The target is lactoylglutathione lyase from Shouchella.

Target sequence: MDHFQIDHIAIAVPSLNTSLPLFEQALQATASHEERLPHHHINAVFINGRGVGYELIEPHPSNVSLQRFLAKQNNRPAFHHIAFSVANIETAIGMLKEKHVRLTSELPLIGSFGRKVAFIHPSSTGGLLVELCEGKT

Starting binder: MPDYLSDQSAFIIAAERYEHVKNGLKTVDEAAAEAKRMFSEEERREIRKALRDVYGGDEIAEALIERIR

Modelled complex:
Amino acid sequence: MDHFQIDHIAIAVPSLNTSLPLFEQALQATASHEERLPHHHINAVFINGRGVGYELIEPHPSNVSLQRFLAKQNNRPAFHHIAFSVANIETAIGMLKEKHVRLTSELPLIGSFGRKVAFIHPSSTGGLLVELCEGKT
Amino acid sequence: MPDYLSDQSAFIIAAERYEHVKNGLKTVDEAAAEAKRMFSEEERREIRKALRDVYGGDEIAEALIERIR
């Protein structure tokens, strides 16, 4: 990945209260930031890693879609997406479109930490959900 | 090619449309037009399902569901 740097891995969890302490102990790391993402109907907590973050995402009760995803994973923590940092999101979107990589939107979204984000459509990666996020946290 | 829009990703895509309208970056018509350009009919069904499942009853979401058909 000479052009994009890995930023974080997002893991869907049934409960932050249960999962966060287990991940902090297993990874020997401490939560750095808790963020409510009410428009996505999720709660997110970041755990600092060495250069790579871990984002635990818990569905709000109203997010039936993410709840069904977790149910299919036997209600256990499960990989959700990988995110790569880019210097400029609009430039990255334009380059990917020119190379025929499908995106899920032509306009970035504001994500965690106020960063601009965009997603690569899973069909372009054979099924993996990939996030691009602008800047560094 | 398999349809990869599912419970894992469809709510993200629904949230993108919702957020762009909620934050005044796009009108409902503009967000719906984008979705029609970018997604197949089958994929748009998954997006509308996610809008209902996550945002059901919300005025912006209901307008998007109608326009993305």

All structures and binding outcomes here are computed predictions, not laboratory measurements.

## Mutant 1

Problem: What does Q8→M/F11→V/R17→S/L25→F do to the starting binder, our first parent? Q8 hydrogen-bonds to target H80, F11 nestles among target I42, L66 and H80, R17 bonds to target T104 and S105, and L25 touches target L107.

Solution: Predicted binding weakens sharply, with no reliable placement on the target. Lost aromatic bulk and hydrogen bonds may both contribute.

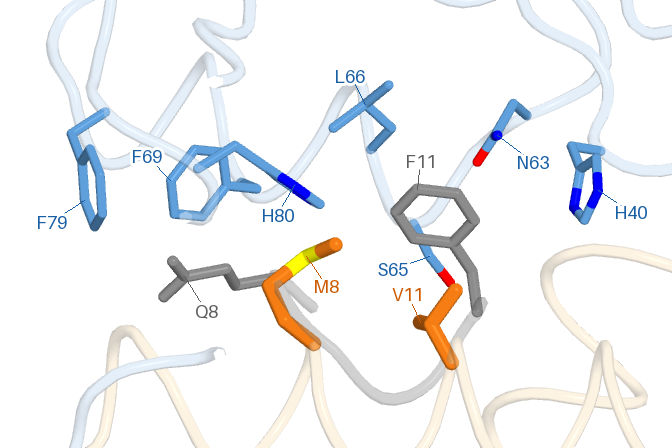
Q8→M/F11→V, with old side chains gray, new ones orange, and target residues including L66, F69 and H80 blue. Dashes in these pictures mark polar contacts in a single prediction; the discussion ignores those that don't recur across predictions.

## Mutant 2

Problem: How does I12→W/E19→S/K22→T/K26→V fare? In the binder's first helix, I12 rests against target H80 and F119, while E19 and K22 meet target H39. Loop residue K26 touches target L107.

Solution: The predicted effect is strongly negative, and the binding mode becomes uncertain. Tryptophan may crowd the site, and serine may fall short of target H39.

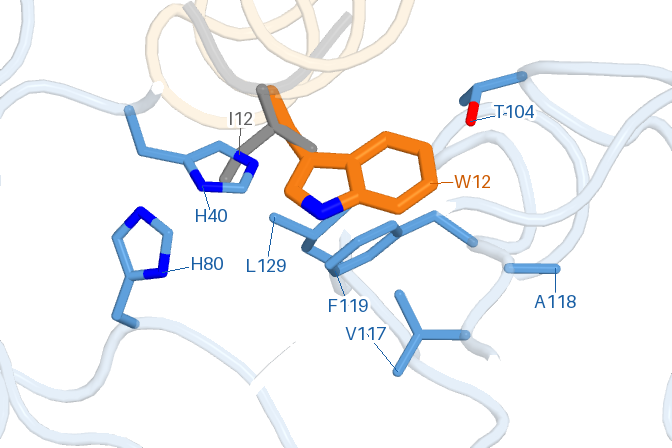
I12→W overlaid on the parent's pose, near target H80, F119 and L129.

## Mutant 3

Problem: Binder D7 forms salt bridges with target R68 and K72, E16 and F39 contact target T104, and V54 meets target H41. What follows from D7→N/E16→I/F39→S/V54→K?

Solution: Binding is predicted to be far weaker, and no dependable complex emerges. Removing two interface carboxylates is one plausible cause.

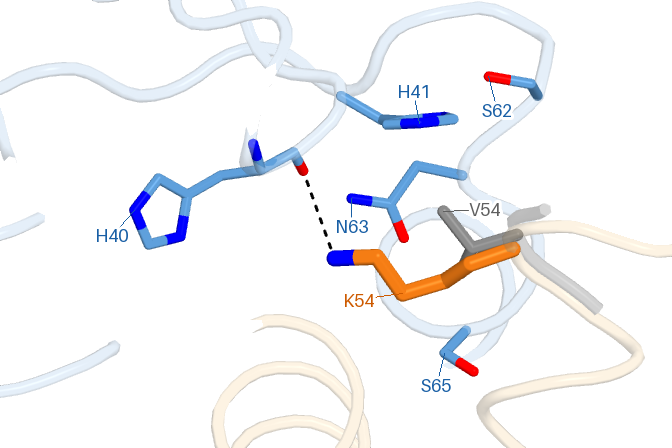
V54→K beside target H41, N63 and S65.

## Mutant 4

Problem: What about F11→W/I13→Y/Y18→I/V54→L? Binder F11 and V54 both lie against target N63, I13 touches target T104, and Y18 grazes target H39.

Solution: The predicted effect is large and negative. No clear pose remains, perhaps because larger side chains keep the first helix from seating.

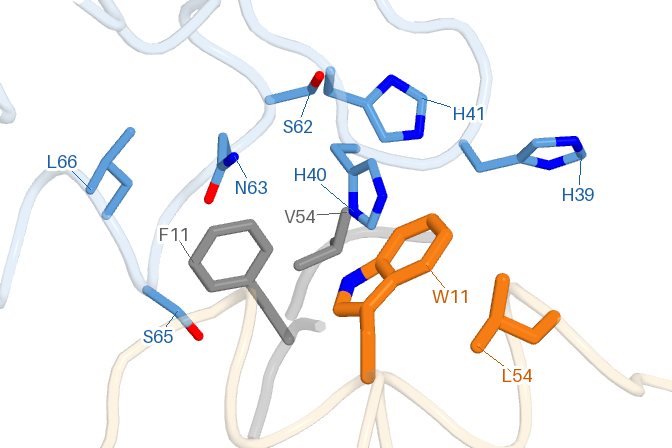
F11→W/V54→L near target H41, N63 and L66.

## Mutant 5

Problem: Binder Y4 lies on target P122 and S123, and V54 on target H41 and N63, while M1 and A35 make no lasting contact. What does M1→E/Y4→F/A35→V/V54→I change?

Solution: It is predicted to weaken binding greatly. F4 loses its hold, and I54 touches target H41 and S65 without valine's backbone hydrogen bond. Three bonds to the target's S105–P108 loop also vanish, suggesting that these mutations together shift the binder.

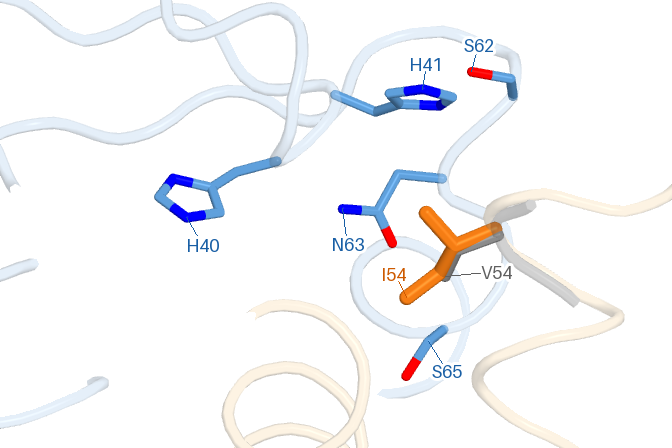
V54→I beside target H41 and S65.

## Mutant 6

Problem: What happens with S9→K/R17→E/R37→P/D53→E? Binder S9 touches target L129, R17 bonds to target T104 and S105, and R37 and D53 pair with target E106 and R68, respectively.

Solution: Modelled binding drops steeply, leaving the pose unresolved. Proline may disrupt the binder's second helix, and two lost arginines may be costly near the target's acidic E106.

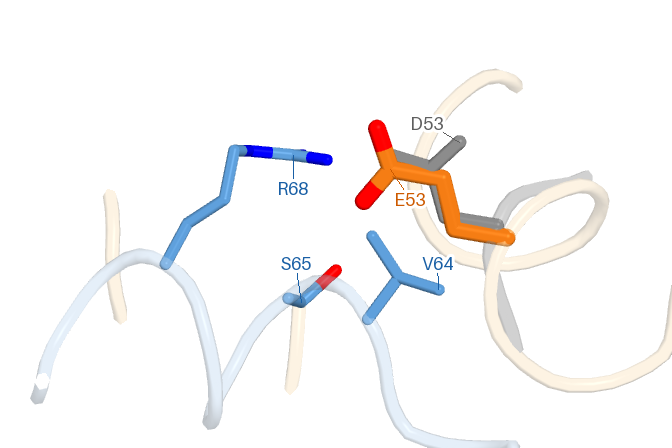
D53→E overlaid on the parent's pose, near target V64 and R68.

## Mutant 7

Problem: How does S9→A/L25→E/M38→L/V54→N compare? Binder S9 contacts target L129, L25 meets target L107, M38 lies along target T104–E106, and V54's backbone bonds to target H41.

Solution: The predicted effect is positive, and this becomes the parent. N54, in the third helix, hydrogen-bonds to the backbone of target V64 and S65 and to the S65 side chain. A9 brushes target L129, E25 still touches target L107, and L38 keeps a backbone bond to target R102. Asparagine may satisfy exposed groups at the start of a target helix, though its contribution is not isolated.

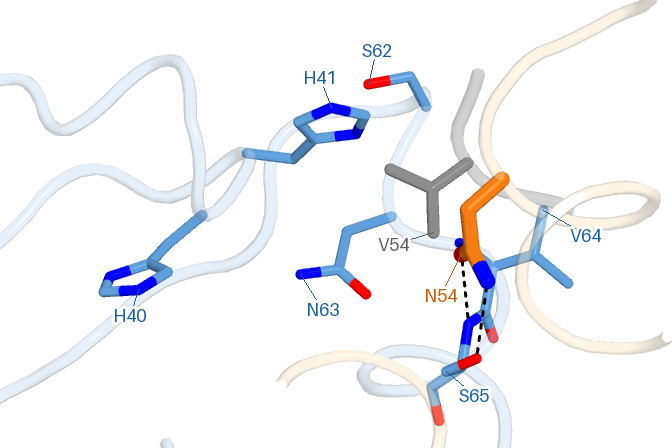
V54→N beside target H41, V64 and S65.

## Mutant 8

Problem: Binder loop residue Y55 leans on target H41. What does Y55→N do?

Solution: It is predicted to weaken binding. N55 gains a hydrogen bond to target H41, but binder F11 loses contact with that histidine. Aromatic packing seems worth more here than the new bond.

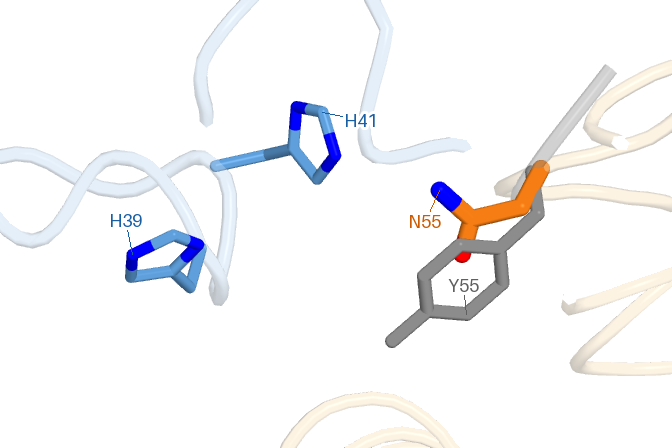
Y55→N near target H39 and H41.

## Mutant 9

Problem: What comes of F11→Q/I12→F/R17→L/F39→T? Binder F11 now sits against target H40 and H41, I12 against target F119 and L129, and both R17 and F39 contact target T104.

Solution: Predicted binding is much weaker, without a trustworthy pose. Changing two adjacent hydrophobic anchors may spoil the fit.

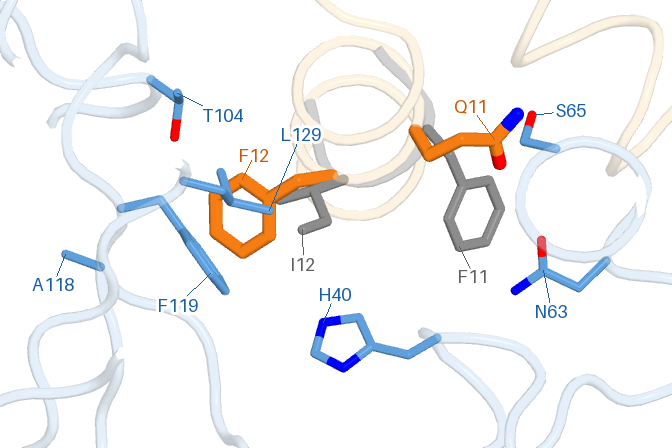
F11→Q/I12→F overlaid on the parent's pose, near target H40, F119 and L129.

## Mutant 10

Problem: Binder I12 covers F119 and L129 on the target's strands. What if I12→N is the only mutation?

Solution: The predicted effect is negative. N12 reaches the same two residues, but its polar amide probably suits their greasy surface poorly.

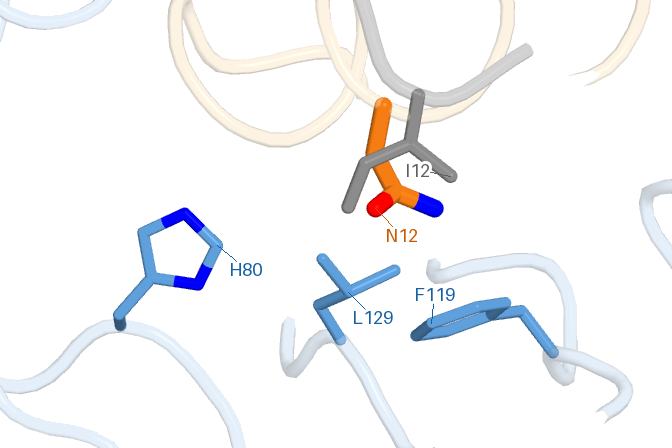
I12→N against target F119 and L129.

## Mutant 11

Problem: How about H20→M/E25→I/E34→N/F39→Y? Binder H20 and E34 hydrogen-bond to the target's E106–P108 backbone, E25 touches target L107, and F39 rests on target T104 and H121.

Solution: Binding is predicted to weaken. Y39 bonds to the target's T104 backbone, but M20, I25 and N34 make little or no contact. The looser grip on this target loop likely outweighs the gain.

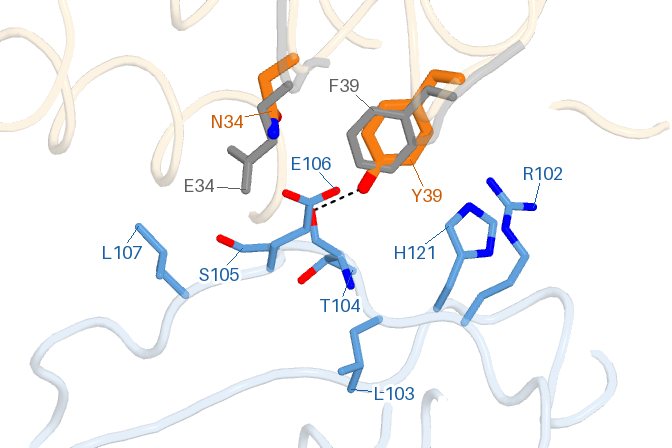
F39→Y/E34→N near target T104, E106 and H121.

## Mutant 12

Problem: Binder I12 and Y55 contact target F119 and H41, respectively, E43 pairs with target R102, and K49 sits near the similarly charged target R68. What does I12→G/E43→V/K49→W/Y55→T bring?

Solution: The predicted effect is strongly negative, with no convincing bound arrangement. Glycine removes a hydrophobic side chain and may loosen the helix, while valine cannot form a salt bridge.

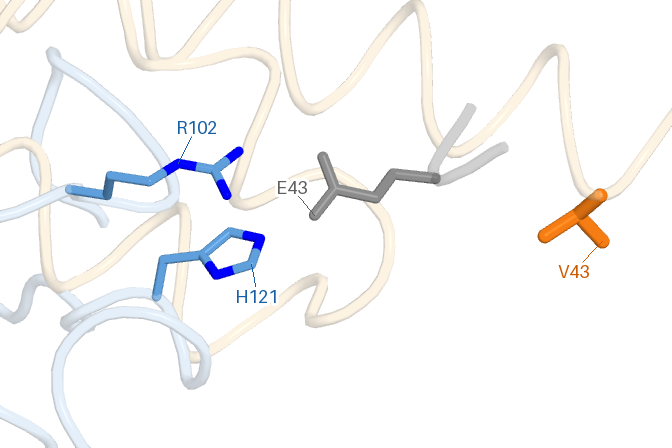
E43→V overlaid on the parent's pose, near target R102 and H121.

## Mutant 13

Problem: F39, in a binder loop, presses on target T104 and H121. What is the effect of F39→N?

Solution: It is predicted to strengthen binding and is carried forward in the parent. N39 hydrogen-bonds to target H121, and binder E16 and H20 gain contact with target L109, although E43 loses its salt bridge to target R102. A small amide may partner the histidine better and let the binder resettle.

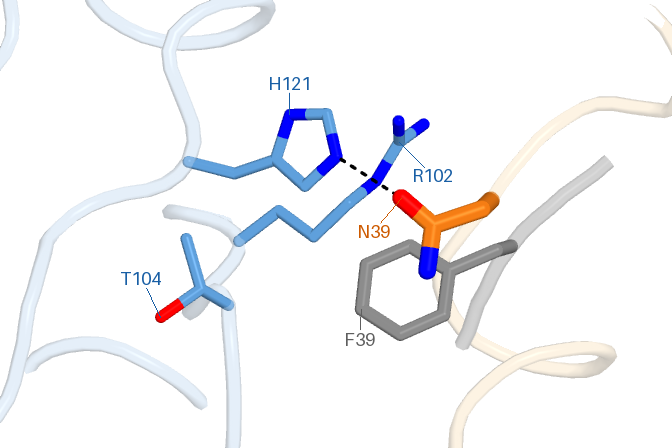
F39→N near target R102, T104 and H121.

## Mutant 14

Problem: What does H20→Q do? Binder H20 bonds to the backbone of target L107 and lies against target L107 and L109.

Solution: The predicted effect is negative. Q20 only skims target S105, suggesting that a flexible amide cannot match the ring's combination of packing and hydrogen bonding.

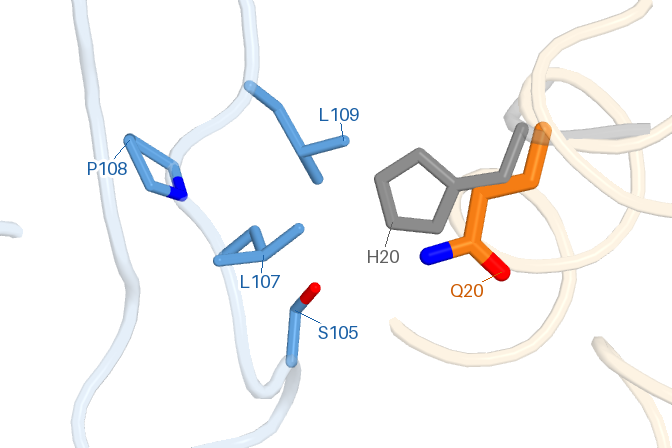
H20→Q beside target S105, L107 and L109.

## Mutant 15

Problem: Binder Q8 touches target F69 and H80, E16 and R17 bond to target T104, and K49 is near target R68. How does Q8→A/E16→R/R17→K/K49→R perform?

Solution: Computed binding weakens. A8 loses target H80, and R16 bonds to target H40 instead of T104. K17 and R49 behave like their predecessors, so the first two mutations are the likelier causes.

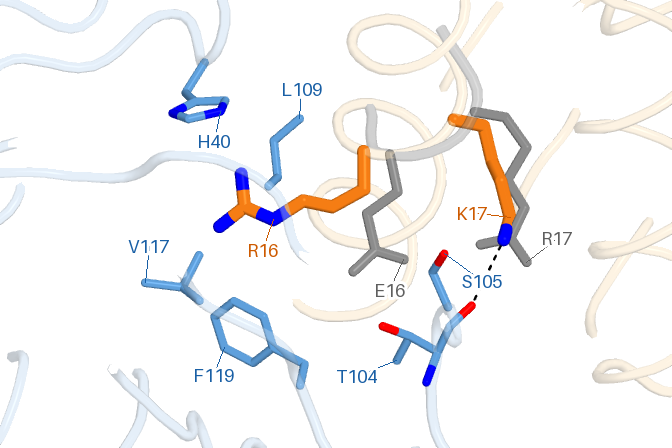
E16→R/R17→K near target H40, T104 and L109.

## Mutant 16

Problem: What results from E16→K/K26→F/R37→E/N54→S? Binder E16 bonds to target T104, K26 touches target L107, R37 pairs with target E106, and N54 bonds to target V64 and S65.

Solution: A large loss of binding is predicted, and the binder's position is uncertain. E37 may repel target E106, and the hydrogen bonds from binder positions 16 and 54 may suffer.

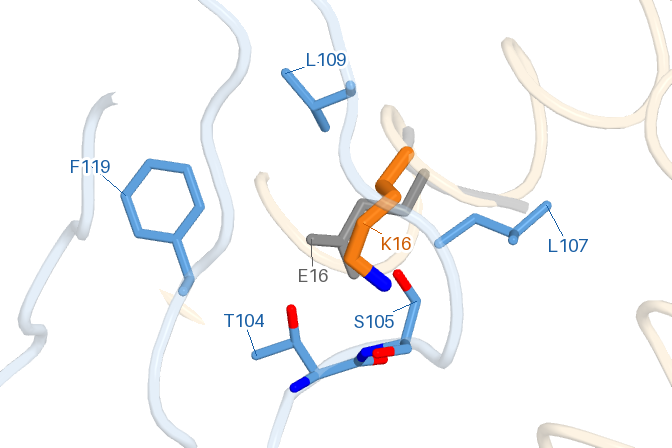
E16→K near target T104, S105 and L109.

## Mutant 17

Problem: Binder R17 hydrogen-bonds to the backbone of target T104. What happens with R17→Q?

Solution: Predicted binding is essentially unchanged, so the parent stays. Q17 makes only glancing contact, but new contacts, including a bond from binder K26 to target S105, may compensate.

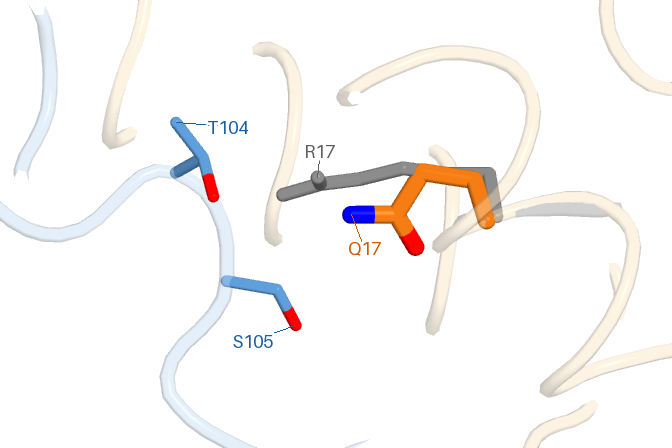
R17→Q beside target T104 and S105.

## Mutant 18

Problem: What does D7→Y/I12→N/E16→L/E19→N do? Binder D7 pairs with target R68 and K72, I12 covers target F119 and L129, and E16 and E19 bond to target T104 and H39, respectively.

Solution: It is predicted to weaken binding severely, with no reliable pose. I12→N was already unfavorable in an earlier parent, and removing three carboxylates probably adds to the cost.

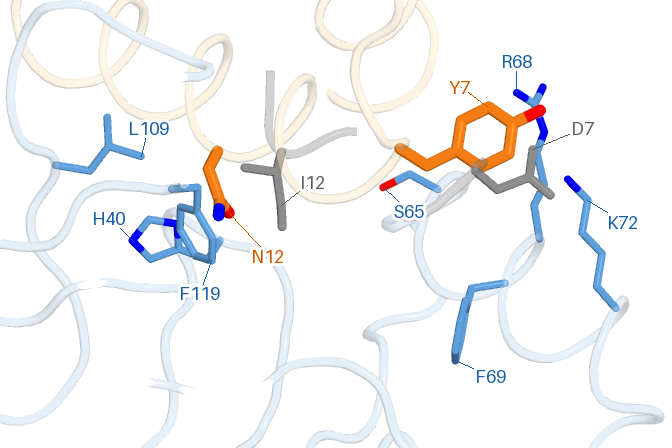
D7→Y/I12→N near target R68, K72 and F119.

## What the target wants

The best design by predicted binding carries S9→A/L25→E/M38→L/F39→N/V54→N.

Final binder: MPDYLSDQAAFIIAAERYEHVKNGEKTVDEAAAEAKRLNSEEERREIRKALRDNYGGDEIAEALIERIR

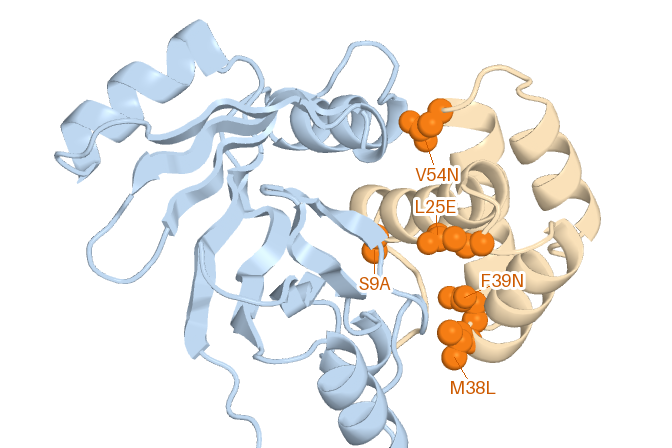
The final complex, with the target pale blue, the binder pale orange, and side chains that differ from the start as orange spheres.

The predictions favor a first helix with hydrophobic I12 against target F119 and L129, and the H20 ring against target L107 and L109. Elsewhere, they favor aromatic Y55 on target H41 and a small amide, N39, beside target H121. Single mutations support each choice.

Combined mutations give less direct support for aromatic F11 by target H40 and H41, N54 bonding to target V64 and S65, and basic R37 opposite target E106. The same holds for acidic D7, E16 and E19, which face target R68, T104 and H39, respectively. Binder position 17 tolerates glutamine.

The predictions argue against amides at binder positions 12, 20 and 55 and, more tentatively, against extra bulk at 11–13, charge reversals at 16 and 37, or removing several anchors at once.